The target is a cystatin domain-containing protein from Clupeoidei, the fish group that includes herrings and anchovies. The site addressed by the starting binder, a three-helix miniprotein of 63 residues, takes in one end of a target helix, the neighboring strands and several loops.

Target sequence: MALWVTMLLTLLSVCQIAPGEGAVEEKKMGGWNPLDPESQQVQEVAKEAVDRFSMKANSPNYFRLVHVTSASAQVTNAIHYKIIATIGETKCSKSEHVDLKKCEMGKERKQCDFEVTYSLNSVKPQVKSRCR

Starting binder sequence: NEFYDALQRISKNPGARRILLYLLRFLRKAKDPDEREEIIQMIIQFLRYVAANAEADDDEDHQ

Here is the predicted structure of the unmutated complex.
Amino acid sequence: MALWVTMLLTLLSVCQIAPGEGAVEEKKMGGWNPLDPESQQVQEVAKEAVDRFSMKANSPNYFRLVHVTSASAQVTNAIHYKIIATIGETKCSKSEHVDLKKCEMGKERKQCDFEVTYSLNSVKPQVKSRCR
Amino acid sequence: NEFYDALQRISKNPGARRILLYLLRFLRKAKDPDEREEIIQMIIQFLRYVAANAEADDDEDHQ
């Protein structure tokens, strides 16, 4: 058994966390739970979604995450995220190897709905985007 | 015990291991107590789902 699995088992046993705990019972299995837009989890998922959108977009320039408006997650046999965010087109060309953090931002902004899914069947998450 | 069975099936399933390790990585990085609690609840929900579907995963291994 892998060390991290053993450590998780030990943690659950020590904390006496079991199926049906009152706090856990208050959350519905498979339901959508809101997440803090500023959390590290949400920021990392949003950046992944923007990178995927940026590479598929018709624009010759990279896009970068500007602001996350809202986020939620649904946990089943996969992790599903719904993220509403504002992204911005940068002045850096996709034809160049650049550090996006140093790219000057243009004026173009888009409001995007991202659906990101981490599944059992794929190493890479699936990203669906609808931007306007 | 159902959690033990789920953990053993996770150790055999690379996709399930990846998802659990993904969540544990966020838990390790999170400093805010509210964010840590959210991630712990996500881990518990995932383990419960895997436990509920453990029998189906074994049947697929026979193909």
């Amino acid at each position: 058994m892998a060390l991290w699995v053993t450590m998780l088992l030990t943690l659950l046993s020590v904390c006496q966390i079991a199926p049906g705990e009152g706090a856990v019972e208050e959350k519905k299995m498979g339901g959508w739970n809101p997440l803090d837009p500023e959390s590290q989890q949400v920021q990392e998922v949003a950046k992944e979604a923007v990178d995927r959108f940026s590479m598929k977009a018709n624009s010759p320039n990279y896009f970068r995450l500007v602001h996350v408006t809202s986020a939620s997650a649904q946990v089943t046999n996969a992790i599903h995220y719904k993220i509403i965010a504002t992204i911005g087109e940068t002045k850096c060309s996709k034809s160049e190897h650049v550090d996006l953090k140093k790219c000057e931002m243009g004026k173009e902004r888009k409001q995007c709905d991202f659906e990101v899914t981490y599944s059992l069947n794929s190493v890479k998450p699936q990203v669906k985007s609808r931007c306007r | 015990n159902e959690f033990y069975d789920a953990l053993q099936r996770i150790s055999k399933n690379p996709g399930a291991r990846r998802i659990l390790l993904y969540l544990l990585r966020f838990l390790r990085k999170a400093k805010d107590p509210d964010e840590r609690e959210e991630i712990i609840q996500m881990i518990i929900q995932f383990l419960r789902y895997v436990a509920a579907n453990a029998e189906a995963d074994d049947d697929e291994d026979h193909q």

All structures and binding outcomes here are computational estimates, and none has been measured. Each design adds substitutions to the best binder so far, called the parent.

## Design 1: R18N and Q41L

R18N with Q41L probably impairs binding to the target. In the parent, Arg18 on helix 2 hydrogen-bonds to the backbone of target Ser122 and rests against Val123, while binder Gln41 on helix 3 meets target Lys27. The variant cannot be placed reliably. Asparagine may be too short to replace arginine, though either substitution could be responsible. The parent stays.

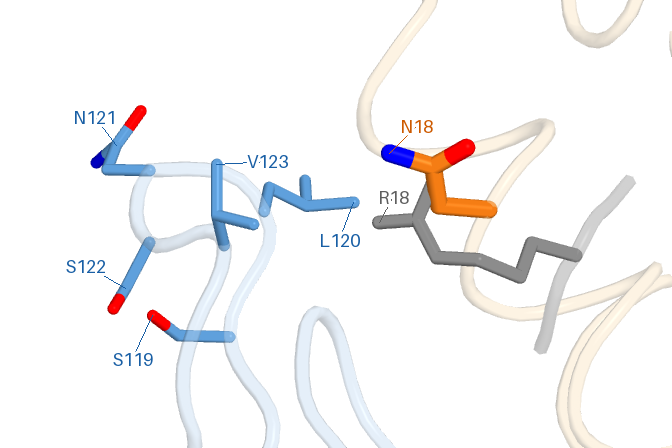
R18N beside target residues Ser119 to Val123, with the old side chain gray, the new one orange and the target's residues blue. These views use one predicted model apiece and draw its polar contacts as dashes; the description keeps to bonds found in a majority of the models.

## Design 2: L7M and F46Y

When L7M and F46Y are modeled, the complex is about as stable as before. On helix 1, Met7 reaches target Val5, where leucine had no lasting partner. On helix 3, Tyr46 keeps phenylalanine's contacts with target Val75 and Asn77 and adds Thr76. Binder Leu47 also picks up target Leu8. These extra contacts bring no clear benefit, and neither substitution is kept.

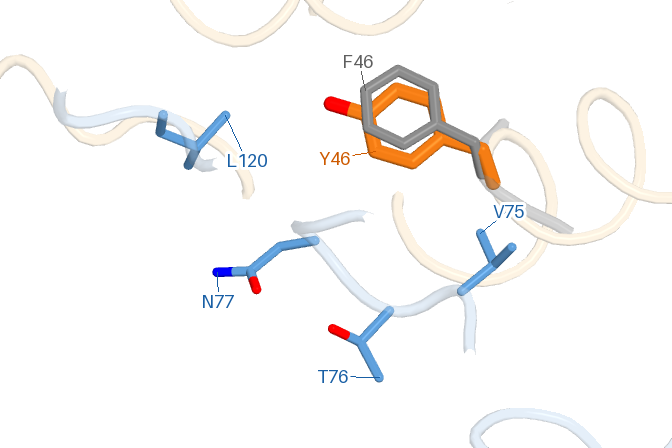
F46Y with target Val75, Thr76, Asn77 and Leu120.

## Design 3: M42I and R48W

M42I with R48W, set against the parent, leaves a large predicted binding advantage to the parent. Both positions lie on helix 3, where Met42 contacts target Gln41 and Val75, and Arg48 contacts target Pro19 and Met29. No dependable complex emerges. Replacing flexible chains with a branched one and a bulky ring may spoil the fit, and the pair is dropped.

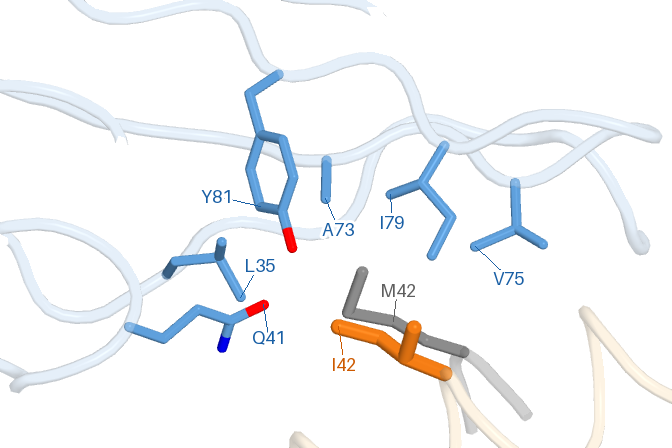
M42I among target Leu35, Gln41, Val75 and Tyr81.

## Design 4: Y4I and F26W

The Y4I and F26W variant's predicted grip on the target is far looser than before. Binder Tyr4 on helix 1 has no consistent contact, whereas Phe26 on helix 2 lies against Gln41 and Glu44 of the target helix. The variant's position is uncertain. Crowding by tryptophan is a plausible cause, although Y4I could also disturb the binder. Neither is retained.

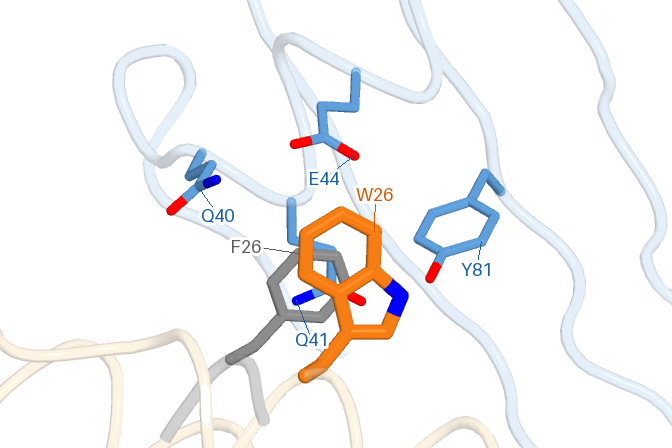
F26W near target Gln40, Gln41, Glu44 and Tyr81.

## Design 5: R18T and Q45Y

When introduced into this binder, R18T and Q45Y are predicted to impair binding severely. They replace Arg18, with its hydrogen bond to target Ser122, and Gln45 on helix 3, which leans on target Val75. Threonine lacks arginine's reach and tyrosine needs more room than glutamine, but without a convincing bound arrangement both explanations are tentative. The parent stands.

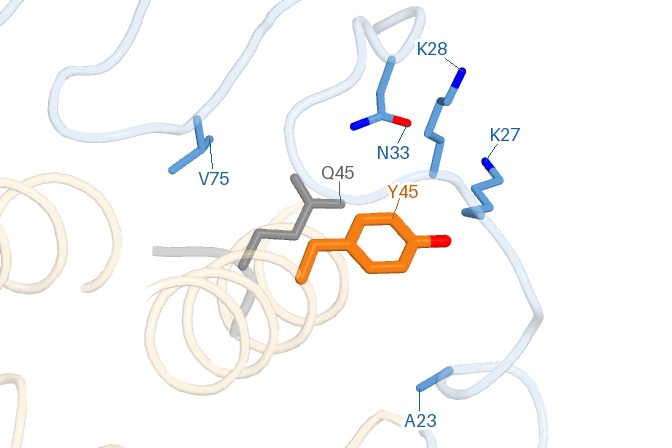
Q45Y with target Lys27, Lys28, Asn33 and Val75.

## Design 6: R18Y and L47I

In the R18Y and L47I variant, predicted recognition of the target is poorer. Binder Leu47 on helix 3 only grazes target Leu12, so suspicion falls mainly on losing Arg18 beside target Ser122 and Val123. The variant has no trustworthy placement and is set aside. Three different replacements now suggest that arginine suits this loop, though each comes with a second substitution.

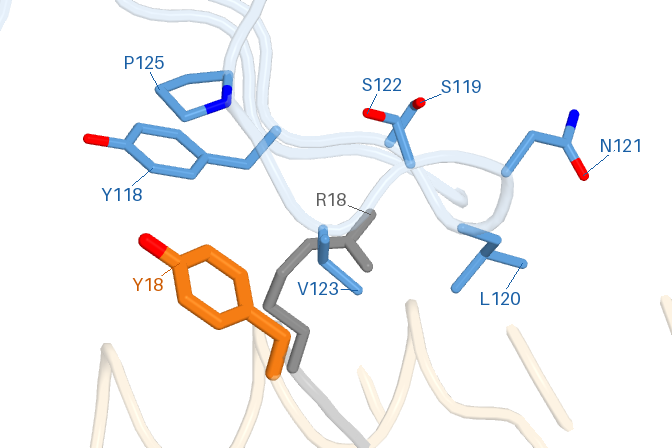
R18Y alongside target Tyr118 to Val123 and Pro125.

## Design 7: F26Y and I44A

F26Y with I44A brings a probable loss of binding. Tyr26 still lies on target Gln41 and Glu44 and adds a hydrogen bond to the latter. On helix 3, Ala44 brushes target Ile17, where isoleucine had no stable contact. The binder shifts, and its Gln45 hydrogen-bonds to target Asn33. These gains do not explain the decline, but a new hydrogen bond need not pay for the bonds to water it replaces. The pair is discarded.

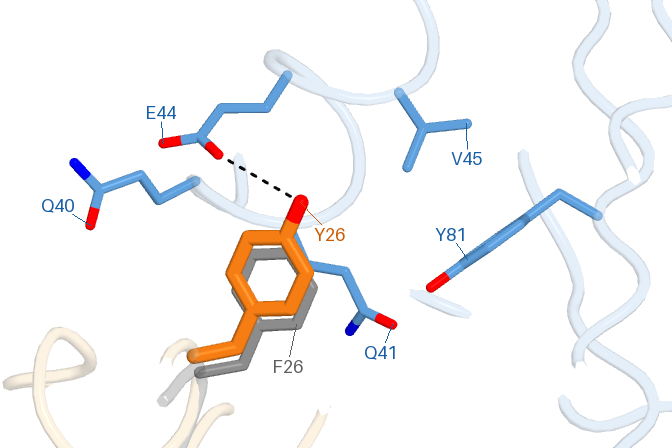
F26Y beside target Gln41, Glu44, Val45 and Tyr81.

## Design 8: L21D and E35R

When L21D and E35R are modeled, the complex is strongly destabilized. In the parent, Glu35 on helix 3 touches target Ser39 and hydrogen-bonds to the backbone of Gln40 and Gln41. Exposed amides at the start of a helix generally welcome a carboxylate, which arginine cannot imitate. Binder Leu21 has no regular target partner, but aspartate there could weaken helix 2. The variant finds no clear position and is not kept.

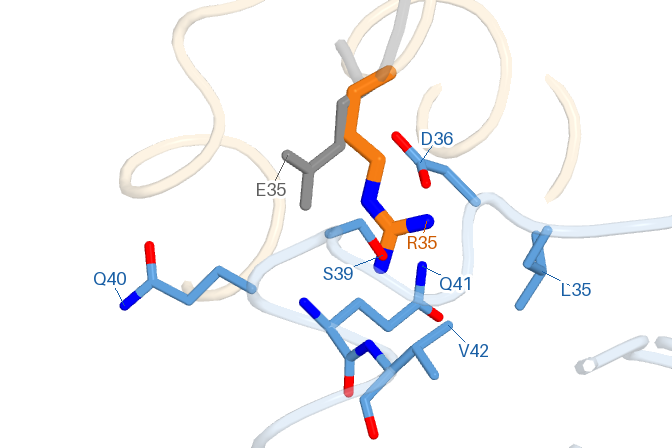
E35R, overlaid on the parent's pose, near target Asp36, Ser39, Gln40 and Gln41.

## Design 9: I19M and K29N

I19M with K29N, compared with the parent, is at a large disadvantage in predicted binding. On helix 2, Ile19 nestles against target Ile79, Ser119 and Leu120, while Lys29 meets target Gln40 and forms a salt bridge with Glu44. Asparagine cannot supply that charge, and methionine changes the hydrophobic shape. Either might explain why no reliable complex appears. The parent remains.

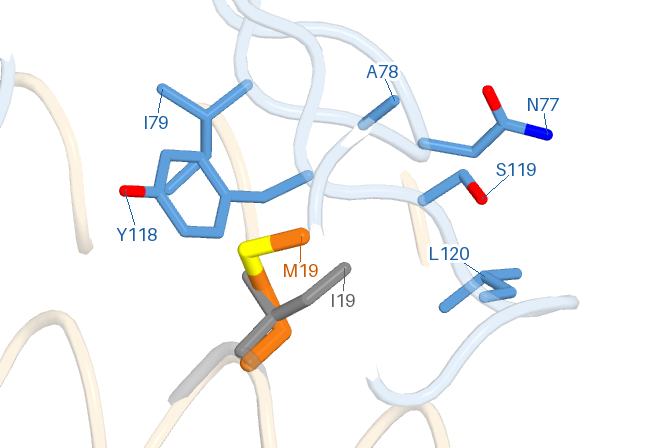
I19M, superimposed on the parent's pose, with target Ile79, Tyr118, Ser119 and Leu120.

## Design 10: Y22L and E35D

The Y22L and E35D variant's predicted grip is much tighter than before. On helix 2, Leu22 retains tyrosine's contact with target Tyr118 but gives up Ile79. Asp35 loses glutamate's backbone hydrogen bonds and sits near the like charge of target Asp36.

Neither local change explains the gain. Elsewhere, binder Leu23 loses target Ile79, but binder Leu7, Ile19 and Leu24 acquire target Leu8, Tyr118 and Met7, respectively. The smaller side chains may allow better hydrophobic packing overall. Both substitutions carry forward into the new parent.

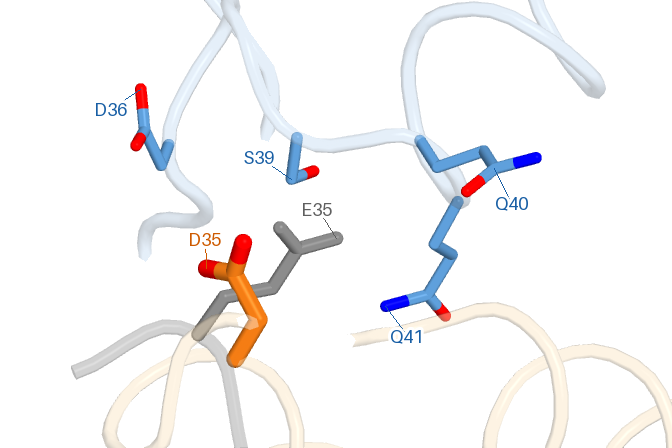
E35D with target Asp36, Ser39, Gln40 and Gln41.

## Design 11: L22H and I39T

When introduced into the new parent, L22H and I39T greatly weaken predicted binding. His22 keeps target Tyr118 and adds a hydrogen bond to Tyr81, while position 39 on helix 3 skims target Gln41 either way. However, binder Leu24 and Phe26 lose target Met7 and Val45, and binder Glu38 loses its salt bridge to target Lys27. Making two hydrophobic positions more polar may unsettle the wider packing. Neither is adopted.

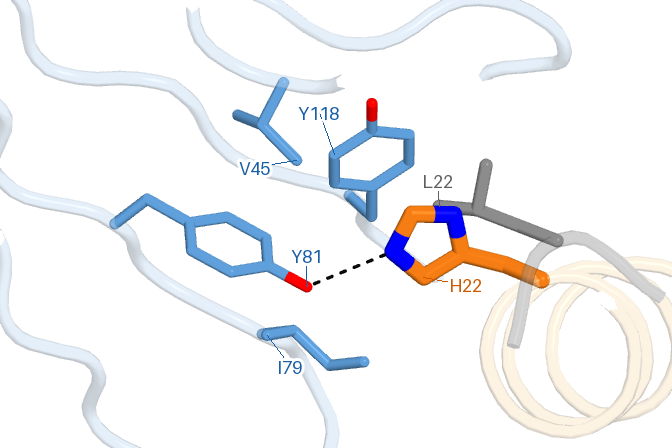
L22H among target Val45, Ile79, Tyr81 and Tyr118.

## Design 12: D35R and F46Q

In the D35R and F46Q variant, modeled recognition of the target is far poorer. Arginine might seem a remedy for the like charges of binder Asp35 and target Asp36, yet it again accompanies a complex that cannot be placed with confidence. Glutamine also removes the ring that binder Phe46 lays against target Asn77 and Leu120, so the cause stays ambiguous. The parent is retained.

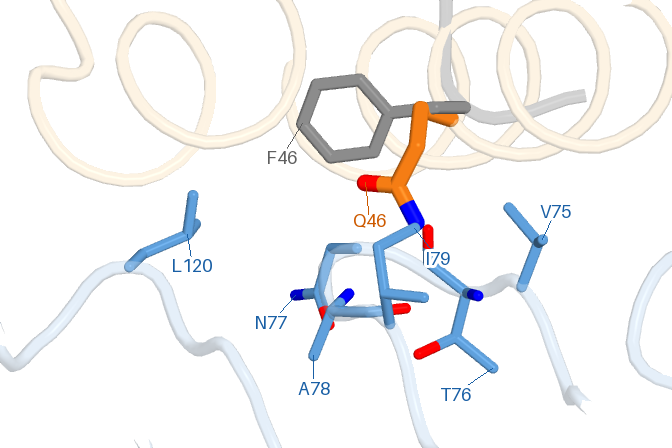
F46Q, laid over the parent's pose, near target Val75, Asn77, Ile79 and Leu120.

## Design 13: I44R and F46Y

I44R with F46Y yields a probable improvement in binding. Where isoleucine had no steady partner, Arg44 lightly touches target Gln16, Ile17 and Glu21, whose negative charge may suit it. At binder position 46, tyrosine keeps target Asn77 and exchanges Leu120 for Val75.

The binder shifts, bringing its Phe3 onto target Pro19 and its Tyr4 and Leu7 onto target Leu9, while contacts with target Met7, Leu11 and Lys27 are lost. F46Y was part of a tie earlier, which hints at a role for Arg44, but the parent differed then. Both substitutions join the parent.

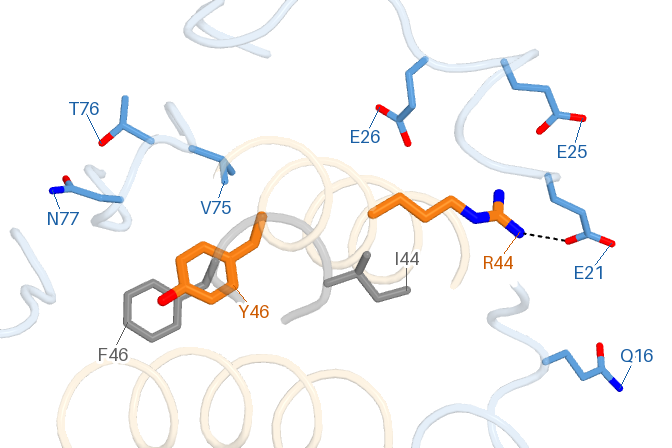
I44R and F46Y with target Gln16, Glu21, Val75 and Asn77.

## Design 14: R17N and Q45Y

When R17N and Q45Y are modeled, the complex is greatly destabilized. Asn17 on helix 2 still meets target Trp4, and Tyr45 still meets target Val75. The losses appear elsewhere, as binder Leu21, Leu27 and Ile43 part from target Leu8, Cys15 and Ile17. A replacement can apparently preserve its own contact while disturbing others. The pair is left behind.

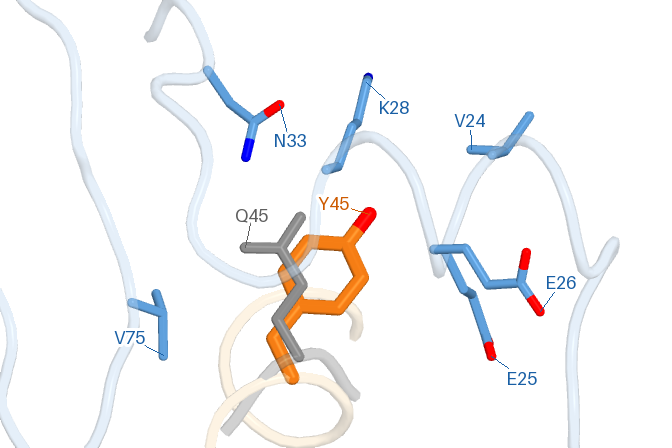
Q45Y near target Glu25, Glu26, Asn33 and Val75.

## Design 15: N13T and R17D

N13T with R17D, measured only by predicted binding, gives the parent a wide advantage. Position 13, in a binder loop, makes glancing contact with target Leu120 before and after. Asp17 loses arginine's contact with target Trp4, and binder Tyr4, Leu7 and Leu20 lose target Leu9, Leu12 and Leu8. A long, positive side chain probably suits the tryptophan ring better than a short acid. The parent stays.

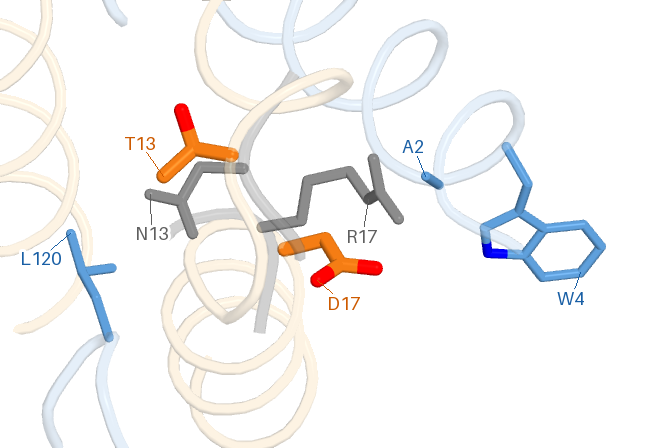
N13T and R17D with target Ala2, Trp4 and Leu120.

## Design 16: K29Q and M42F

The K29Q and M42F variant's computed grip is far looser than the parent's. Glutamine removes the charge that pairs binder Lys29 with target Glu44. Phenylalanine puts a rigid ring where binder Met42 fits among target Gln41, Val75 and Tyr81. Either could be costly, but the bound arrangement is too uncertain to tell. Both are dropped.

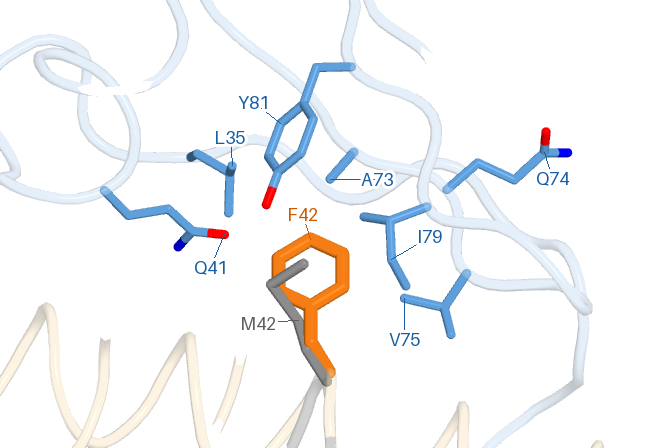
M42F, overlaid on the parent's pose, among target Leu35, Gln41, Val75 and Tyr81.

## Design 17: R9K and E55A

When introduced into this binder, R9K and E55A have essentially no effect on predicted binding. Position 9 on helix 1 and position 55 on helix 3 make no sustained target contact before or after, which probably explains their tolerance. The parent is unchanged.

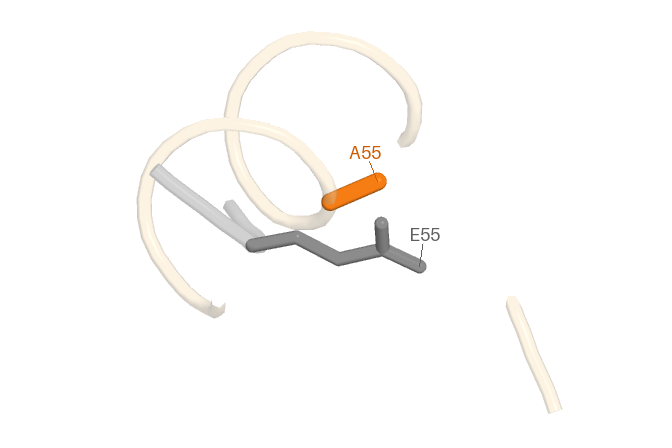
E55A, with no target residue near enough to be drawn.

## Design 18: K29T and A52M

In the K29T and A52M variant, recognition of the target is expected to be poorer. Thr29 loses the salt bridge to target Glu44 and scarcely reaches Gln40. On helix 3, Met52 turns alanine's faint contact with target Met29 into fuller packing, but contacts with target Trp4, Cys15 and Ile17 are lost elsewhere. The added packing seems insufficient compensation, and neither substitution is kept.

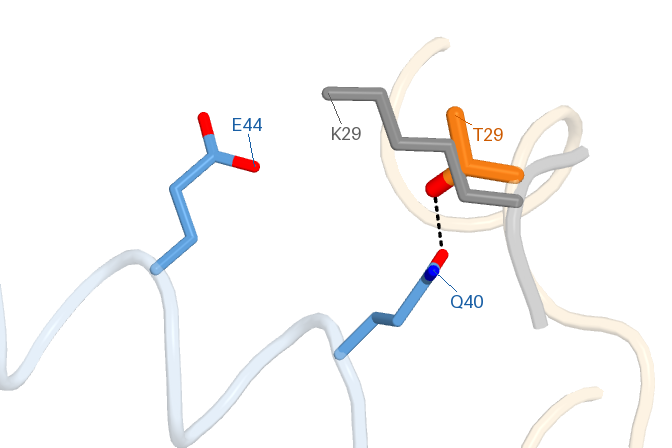
K29T beside target Gln40 and Glu44.

## Design 19: A16D and Q45I

A16D with Q45I probably causes a large loss of binding. Position 16 on helix 2 still just reaches target Leu120, and Ile45 preserves the contact with target Val75. Yet binder Tyr4, Arg18 and Leu21 lose target Leu9, Val123 and Trp4. A charge beside a leucine, or branching at position 45, may alter how the binder sits. The parent stands.

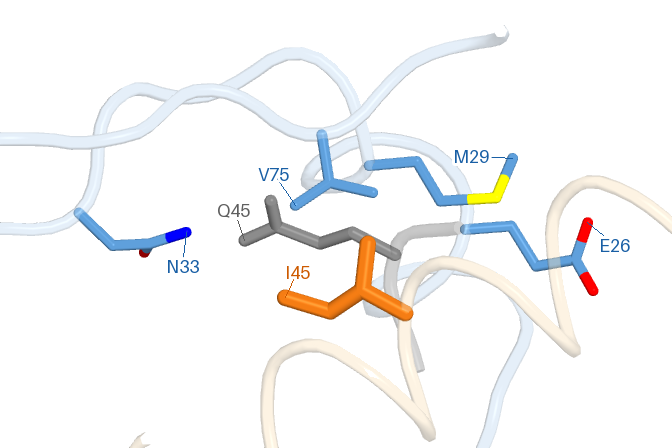
Q45I with target Glu26, Met29, Asn33 and Val75.

## The resulting binder

The best design overall is design 13, carrying Y22L, E35D, I44R and F46Y. It is predicted to bind far better than the starting binder, and its interface is modeled with confidence.

Final binder sequence: NEFYDALQRISKNPGARRILLLLLRFLRKAKDPDDREEIIQMIRQYLRYVAANAEADDDEDHQ

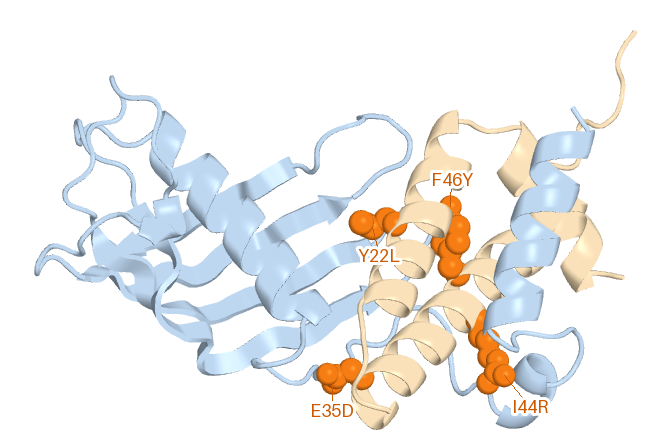
The whole final complex, with the target pale blue, the binder pale orange and the side chains changed by Y22L, E35D, I44R and F46Y as orange spheres.

The predictions favor broad hydrophobic packing with a few polar anchors, although paired substitutions make each single-position preference an inference. Binder Phe3, Tyr4, Leu7, Leu20, Leu21, Leu24, Leu27, Ile40 and Ile43 cover the target's largely nonpolar stretch from Trp4 to Pro19.

On helix 2, they favor long, positive side chains at three places: Arg17 against target Trp4, Arg18 at the backbone of target Leu120 and Ser122, and Lys29 opposite target Glu44. Between these, hydrophobic Ile19 and Leu22 meet target Ile79 and Tyr118, and Phe26 lies on the target helix. On helix 3, they favor an acid at 35, flexible methionine at 42, arginine at 44, and Gln45 and an aromatic residue at 46 beside target Val75.

The predictions argue against shortening the positive anchors, enlarging Phe26, putting histidine at binder position 22 or arginine at 35, and placing rings or beta-branched side chains at 42 or 45. They also give little reason to pursue one extra hydrogen bond or contact at the expense of packing across the rest of the interface.